The target is the sulfur transfer complex subunit TusB, from Enterobacterales.

Target sequence: MLHLIMSSPVTLDMDYLETFIGQTDDILLLQDAVYAGVANSHYFSKLIAKKQSGFYVLKEDAQARGITALLGPKFQLISYQQFVELTVKHSKQITW

Starting binder sequence: GLSAAEERYLRKLRENGVSEEIIDFLRGKAEYYASGGGPKGQVEFSDEEREFLRSIANRFDEFSPEAQRYAAAFLMELFAINRQ

In silico complex, binder last:
Amino acid sequence: MLHLIMSSPVTLDMDYLETFIGQTDDILLLQDAVYAGVANSHYFSKLIAKKQSGFYVLKEDAQARGITALLGPKFQLISYQQFVELTVKHSKQITW
Amino acid sequence: GLSAAEERYLRKLRENGVSEEIIDFLRGKAEYYASGGGPKGQVEFSDEEREFLRSIANRFDEFSPEAQRYAAAFLMELFAINRQ
């Protein structure tokens, strides 16, 4: 399953959201949600501790906000093409 | 019907040389969810639809930078419409 997060992380119930994300799921941060990928922001602390991979941030949204150098080590910057590839990889997408 | 943003992005895709086949695919998917199809906050692609998307993804770097941007913007809008 692909989890799309497009809202500012301050408006989300992160504890609730983290209970629905499985180990084989992918997480993509878009728009203002890219701030949740900043190192030491603590928004995904439980998932970062347990999940080894599948953390993504859209490069264009991070660049527009000036935070590409601030992202935590598990968050991979991806292009528009890689965004489309993620939507192909998973049959179902859920937006938070 | 499609949101004003969705209609604008499809027009921009056409202006940037994206084929009518791709535009019709994107429009049809958005109209399905605009008409109340599927569960709220979720989008699904059939195996056939994913195969079509894969063919687009394999050729995505052939699109102009503007076409790539508007395609991504359309997908974001599509995914956001079904959010509660």

Every structure and outcome here is computed rather than measured, with each effect inferred by comparing predicted interfaces.

Trial 1 makes Ala72Asp and Ala80Asp in the binder's fourth helix. Against the target, this form is predicted to perform far worse than the reference, meaning the best design so far, here the starting one. Binder Ala72 rests against target Tyr80 and Phe83, while Ala80 grazes target Met6. With the aspartates, no reliable complex emerges. Burying charge against nonpolar side chains is a likely cost, though the blame cannot be divided between the edits.

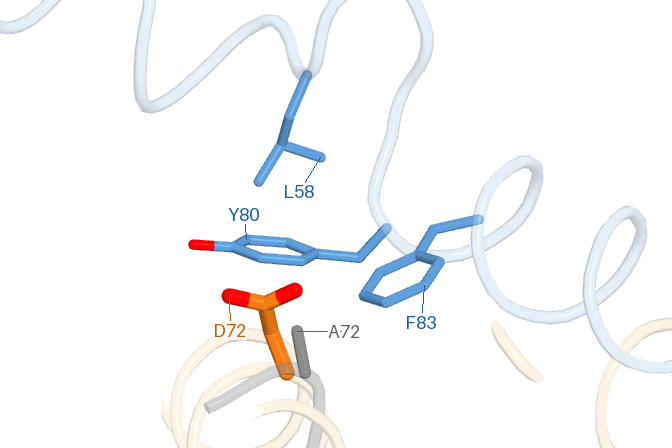
Ala72Asp near target Leu58, Tyr80 and Phe83, with the old side chain gray, the new one orange and target residues blue. Here and below, any dashes link polar atoms that lie close in one sampled model; some don't hold up in repeat predictions, and the text doesn't count them.

Trial 2 makes Ala72Met alone. In terms of binding the target, it presumably leaves the binder far inferior to the reference. Methionine still meets target Tyr80 and Phe83, but binder Leu75 loses its contact with Phe83. Since methionine is uncharged, the likely problem is size: a long side chain where a methyl group fits may wedge the helix away.

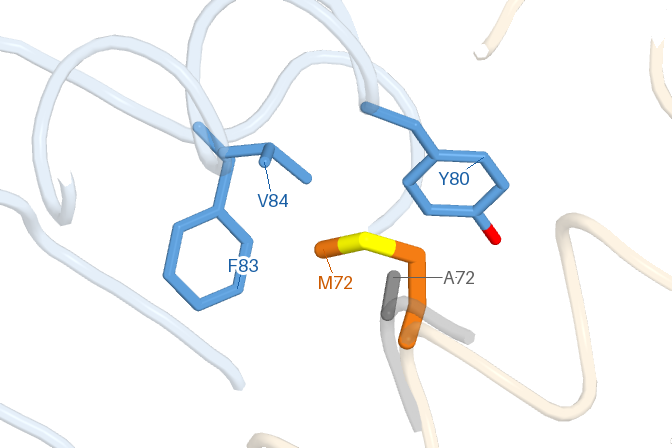
Ala72Met beside target Tyr80, Phe83 and Val84.

Trial 3 combines Met76Gln and Ile81Ala, both in the fourth helix. It would seem that they leave predicted affinity higher. Glutamine keeps methionine's contacts with target Met6, Leu30 and Phe83, and its amide adds a hydrogen bond to target Gln31. Binder position 81 makes no lasting contact in either form. Meanwhile, binder Gln84 gains a backbone hydrogen bond with target Thr95 and lies against Trp96.

Glutamine plausibly suits a site with both greasy and polar neighbors, but neither edit is tested alone. Both are carried into the new reference.

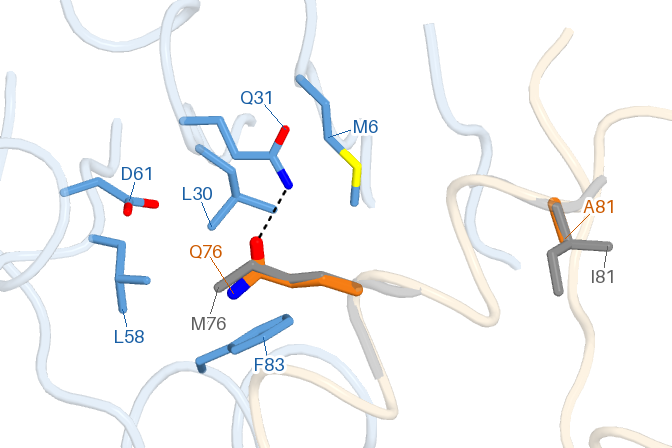
Met76Gln and Ile81Ala, with target residues including Met6, Leu30, Gln31 and Phe83.

Trial 4 makes Gly41Ala, Glu44Ile and Phe45Arg in a binder loop, plus Arg69Tyr in the fourth helix. In this model, the set appears to leave the binder much worse at binding the target. Isoleucine gives up Glu44's salt bridge to target Lys92. Arg45 keeps the backbone bond to target Ser91 and adds hydrogen bonds to Gln93 and the His90 backbone. Position 41 remains marginal, Tyr69 meets target Tyr80 as arginine did, and binder Phe79 loses its backbone bond to target Thr95. The new bonds apparently do not repay the losses, so the reference stays.

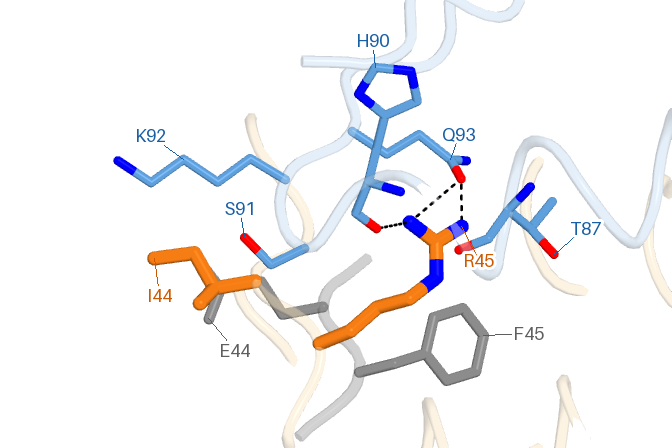
Phe45Arg and Glu44Ile near target Thr87, His90, Ser91, Lys92 and Gln93.

Trial 5 pairs Leu53Tyr, in the third helix, with Gln84Arg, at the binder's C terminus. Where these edits are made, predicted affinity is roughly preserved. Tyrosine, like leucine, only brushes target Val84 and Val88. Arginine retains the contacts with target Thr95 and Trp96, reaches Phe20 and Ile94, and hydrogen bonds to Tyr16. Why this brings no gain is unclear, although pinning down a flexible chain end has an entropic price. The pair is not kept.

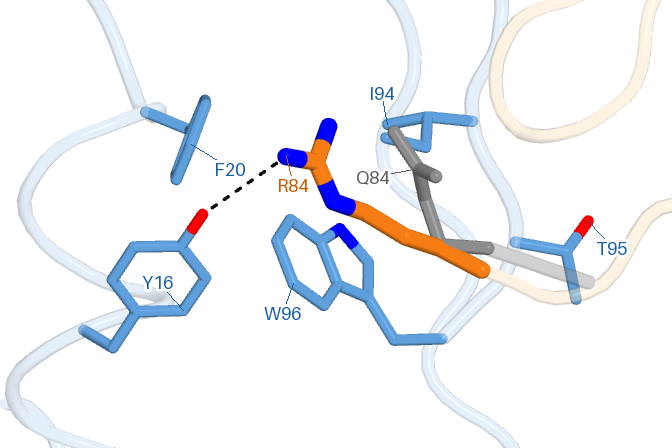
Gln84Arg among target Tyr16, Phe20, Ile94, Thr95 and Trp96.

Trial 6 makes Ala72Met again, now on the reference containing Gln76 and Ala81. Against the target, this form is expected to perform far worse than the reference. Methionine extends to target Val84, and binder Gly41, Ala57 and Ala80 pick up contacts. However, binder Phe60 loses target Val84, Leu75 loses Phe83 and Gln76 loses Leu30. The extra bulk seems to unseat its neighbors, and the edit is again discarded.

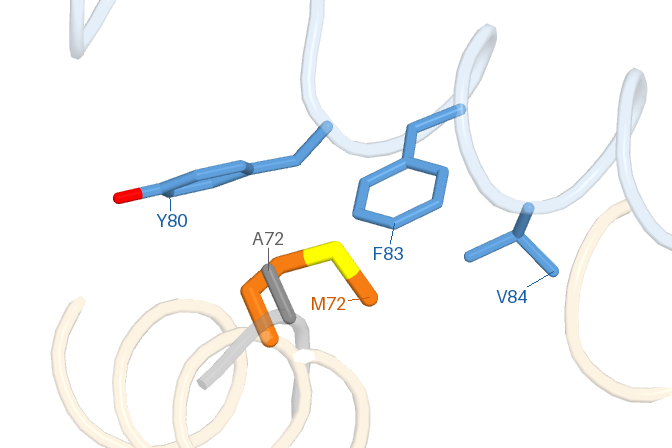
Ala72Met with target Tyr80, Phe83 and Val84.

Trial 7 makes Arg54Glu in the third helix and Leu75Met in the fourth. For binding the target, the pair presumably makes the binder far inferior to the reference. Glutamate still lies against target Val88, but methionine only skims Phe83, which leucine met firmly. Binder Phe79 gains contact with target Thr95. Looser packing or the charge reversal could be responsible, and these modest contact changes do not fully explain so large a drop.

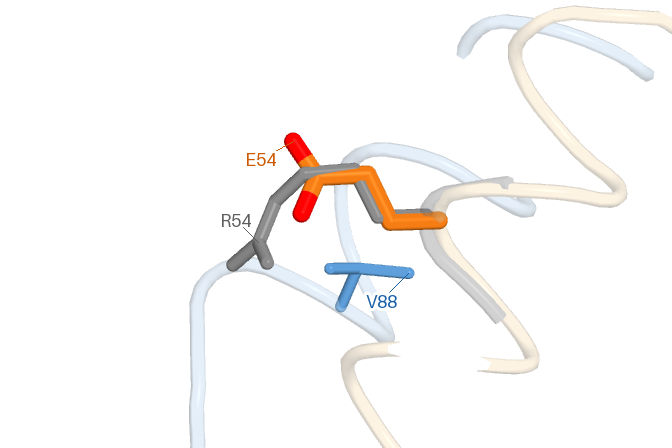
Arg54Glu next to target Val88.

Trial 8 brings together Val43Lys in the loop, Leu53Phe and Asp61Glu in the third helix, and Leu75Trp in the fourth. These would seem to leave predicted affinity far lower, and the binder has no dependable placement. In the reference, Val43 pairs its backbone with target Gln93, Leu75 sits against Phe83, and Leu53 and Asp61 are peripheral. Tryptophan may be too large for position 75, but the other edits could contribute.

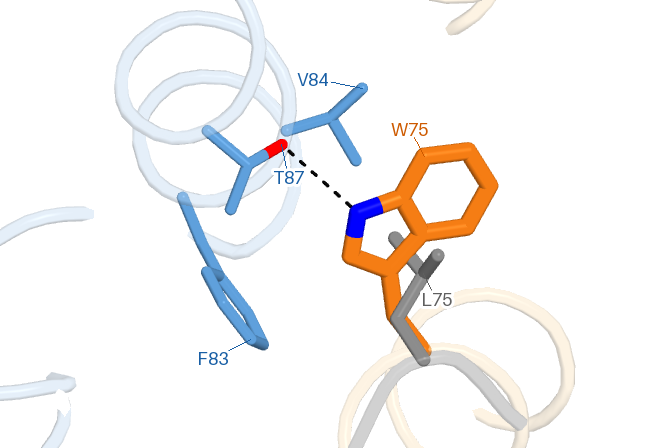
Leu75Trp near target Phe83, Val84 and Thr87.

Trial 9 makes Phe60Val in the third helix and Phe79Leu in the fourth. In this model, they appear to leave the binder much worse at binding, with no trustworthy docked structure. Binder Phe60 covers target Tyr80, Gln81 and Val84, while Phe79 nestles among Leu4, Phe83, Thr87 and Gln93. Both replacements are hydrophobic, so the loss probably reflects the missing volume and flat face of one or both rings.

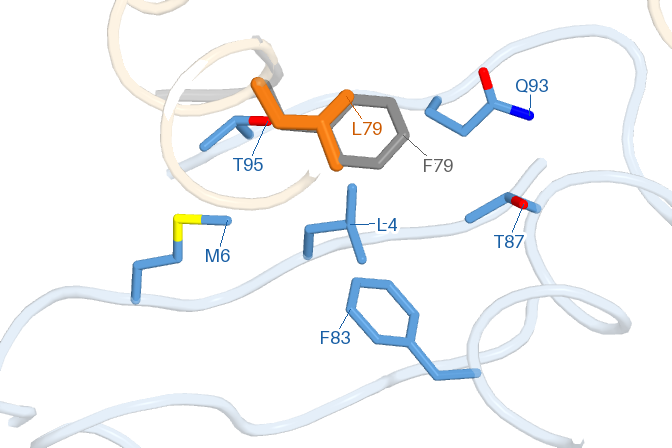
Phe79Leu amid target Leu4, Met6, Phe83, Thr87, Gln93 and Thr95.

Trial 10 makes Gly41Met in the loop and Ala57Gln in the third helix. With these edits, computed affinity falls steeply. Met41 forms a backbone hydrogen bond with target Thr95. Gln57 leans on target Val84 and Glu85 but lacks the bond that the Ala57 backbone made to Gln81, and binder Gln84 loses target Trp96. Either enlargement might shift the binder where it approaches the target closely.

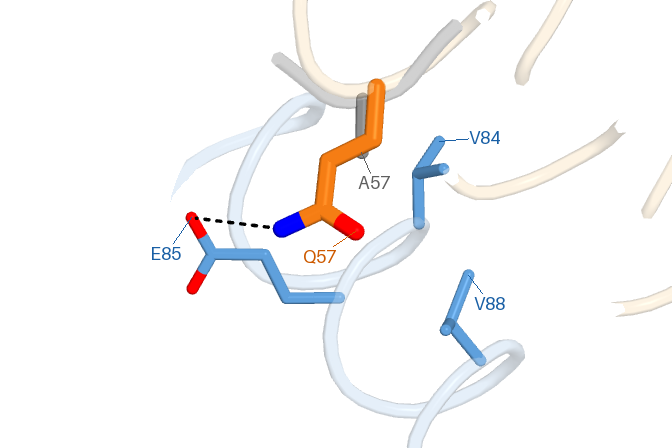
Ala57Gln beside target Val84, Glu85 and Val88.

Trial 11 makes Gly41Ala, Val43Gln, Ala72Ile and Gln76Met. Against the target, this form is predicted to perform worse than the reference. Ala41 remains marginal, and Gln43 keeps the backbone bond to target Gln93, which needs no particular side chain. Restoring Met76 forfeits the bond to target Gln31 and the contact with Leu30. Ile72 meets target Tyr80 and Phe83, and binder Ala57 gains Val84, but binder Leu75 again loses Phe83. This echoes the crowding suspected with Met72, though the drop is smaller and no edit is isolated.

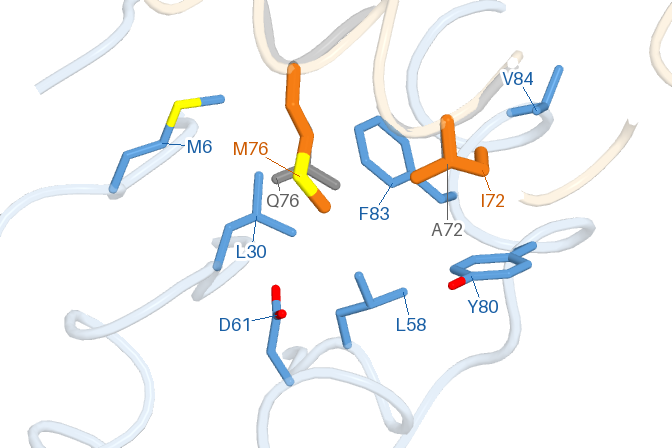
Gln76Met and Ala72Ile, with target residues including Met6, Leu30, Tyr80 and Phe83.

Trial 12 pairs Phe45Tyr with Ala72Glu. As to binding, these presumably make the binder far inferior to the reference, and its position on the target becomes uncertain. Binder Phe45 had rested on target Gln93, with its backbone bonded to Ser91. Tyrosine adds only a hydroxyl, whereas glutamate brings both bulk and charge to the site by target Tyr80 and Phe83. Earlier results make position 72 the stronger suspect, without clearing the tyrosine.

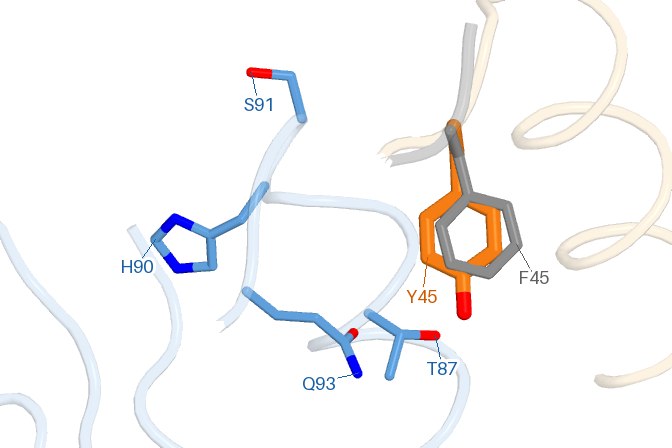
Phe45Tyr near target Thr87, His90, Ser91 and Gln93.

Trial 13 makes Ala80Asn in the fourth helix. It would seem to leave predicted affinity about where it was. Both side chains only graze target Met6 and Thr95, and binder Arg83 loses contact with target Trp96 at little apparent cost. This edge position evidently has room for a small, neutral polar group. The reference is unchanged.

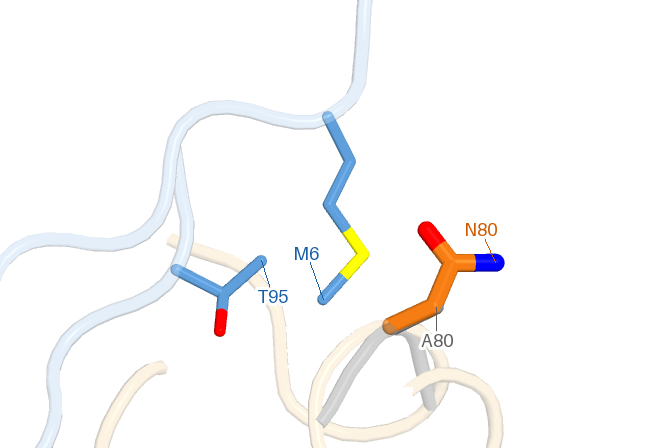
Ala80Asn beside target Met6 and Thr95.

Trial 14 makes Ala71Phe, also in the fourth helix. In this model, the edit appears to leave the binder better at binding the target. Alanine makes no lasting contact, whereas phenylalanine reaches target Val84, probably extending the hydrophobic interface. Compare position 72: adjacent residues point about a hundred degrees apart around a helix, so one can have space to fill while the next is confined. Phe71 joins the reference.

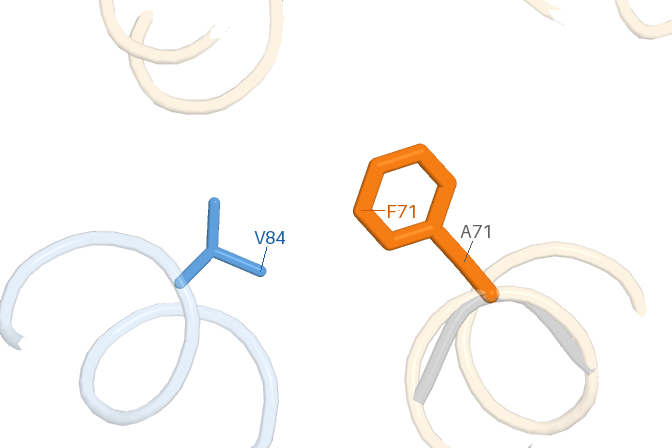
Ala71Phe next to target Val84.

Trial 15 makes Glu48Ser in the third helix. Where this edit is made, predicted affinity holds about level. Neither residue engages the target, so removing the charge presumably matters little to the interface. The reference keeps Glu48.

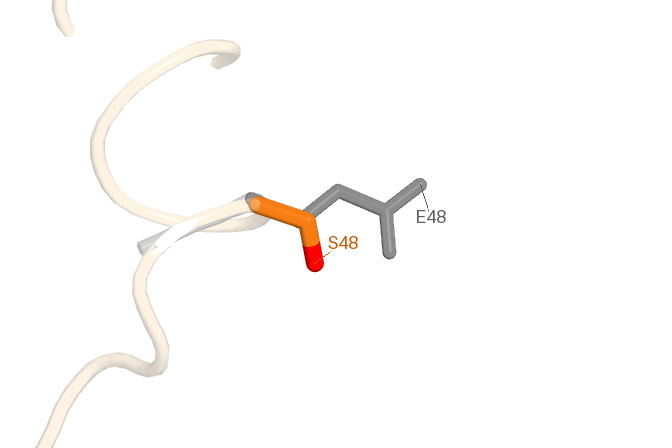
Glu48Ser, with no target residue near enough to draw.

Trial 16 makes Ser19Pro in a binder loop. Against the target, this form is expected to perform on a par with the reference. Proline restricts the backbone, but this loop seems to accommodate it, and neither residue has a lasting target contact. Serine stays.

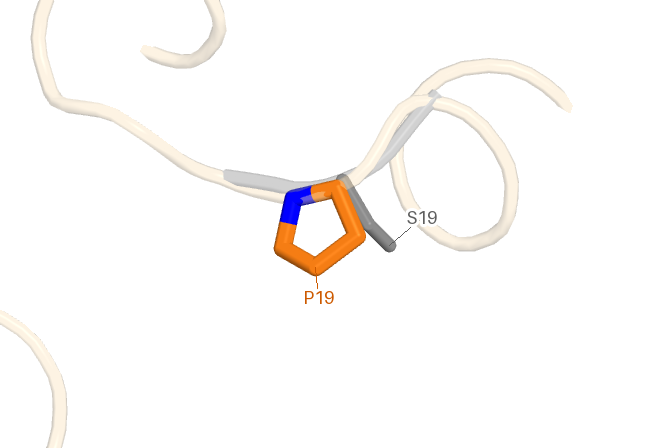
Ser19Pro, with no target residue in drawing range.

Trial 17 makes Tyr32Phe in the second helix, Pro39Lys in a loop, Glu49Asp in the third helix and Leu78Phe in the fourth. In terms of binding the target, the set presumably makes the binder superior to the reference. None of these positions holds a target contact before or after, though binder Phe79 now also rests against target Thr95. The contacts do little to explain the gain, which might come from changes in the binder's own packing or loop shape. All are carried forward together.

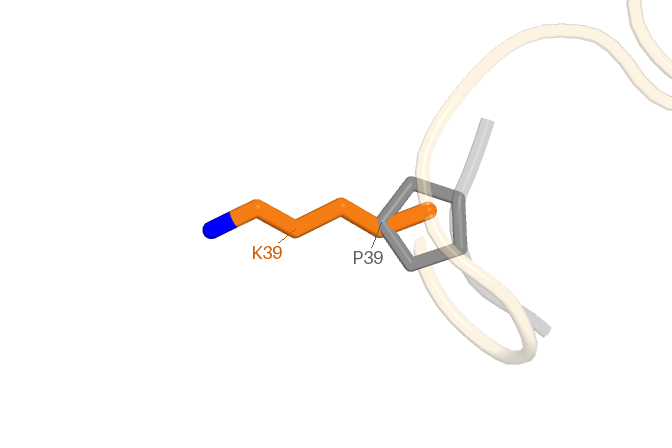
Pro39Lys, with no target residue close enough to show.

That design is the overall best, with a confidently modelled interface and predicted binding far better than the start. It carries Tyr32Phe, Pro39Lys, Glu49Asp, Ala71Phe, Met76Gln, Leu78Phe and Ile81Ala.

Final binder sequence: GLSAAEERYLRKLRENGVSEEIIDFLRGKAEFYASGGGKKGQVEFSDEDREFLRSIANRFDEFSPEAQRYFAAFLQEFFAANRQ

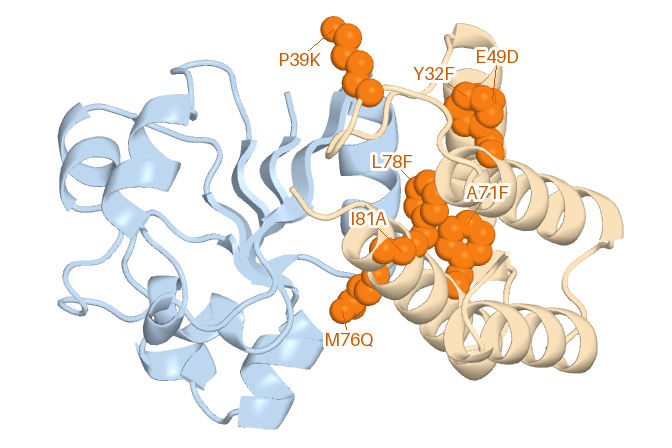
The whole final complex, with the target pale blue, the binder pale orange and side chains that differ from the start as orange spheres.

The predictions favor a binder that fits closely against the target helix bearing Tyr80, Phe83 and Val84. On the binder, that means alanine at 72 and a large hydrophobic side chain at 71, the positions with the clearest single-edit evidence. Grouped edits also support aromatic rings at 60 and 79, leucine at 75, a small residue at 57, and glutamine at 76 to cover target Met6 and Leu30 while bonding to Gln31.

Along the target's C-terminal stretch, the favored designs keep backbone hydrogen bonds from binder Phe45, Val43 and Gln84 to target Ser91, Gln93 and Thr95. They also retain binder Glu44 beside target Lys92, and Arg50 and Arg54 near target Val88, although none of these is tested alone.

What the predictions discourage most consistently is bulk or negative charge at binder position 72. They also caution against shrinking the interface phenylalanines together, or replacing Gly41 or Leu75, changes seen only within losing combinations. Binder positions 19, 48 and 80 tolerate the substitutions tried. Added contacts seem most useful when they fill open space and leave the existing fit undisturbed.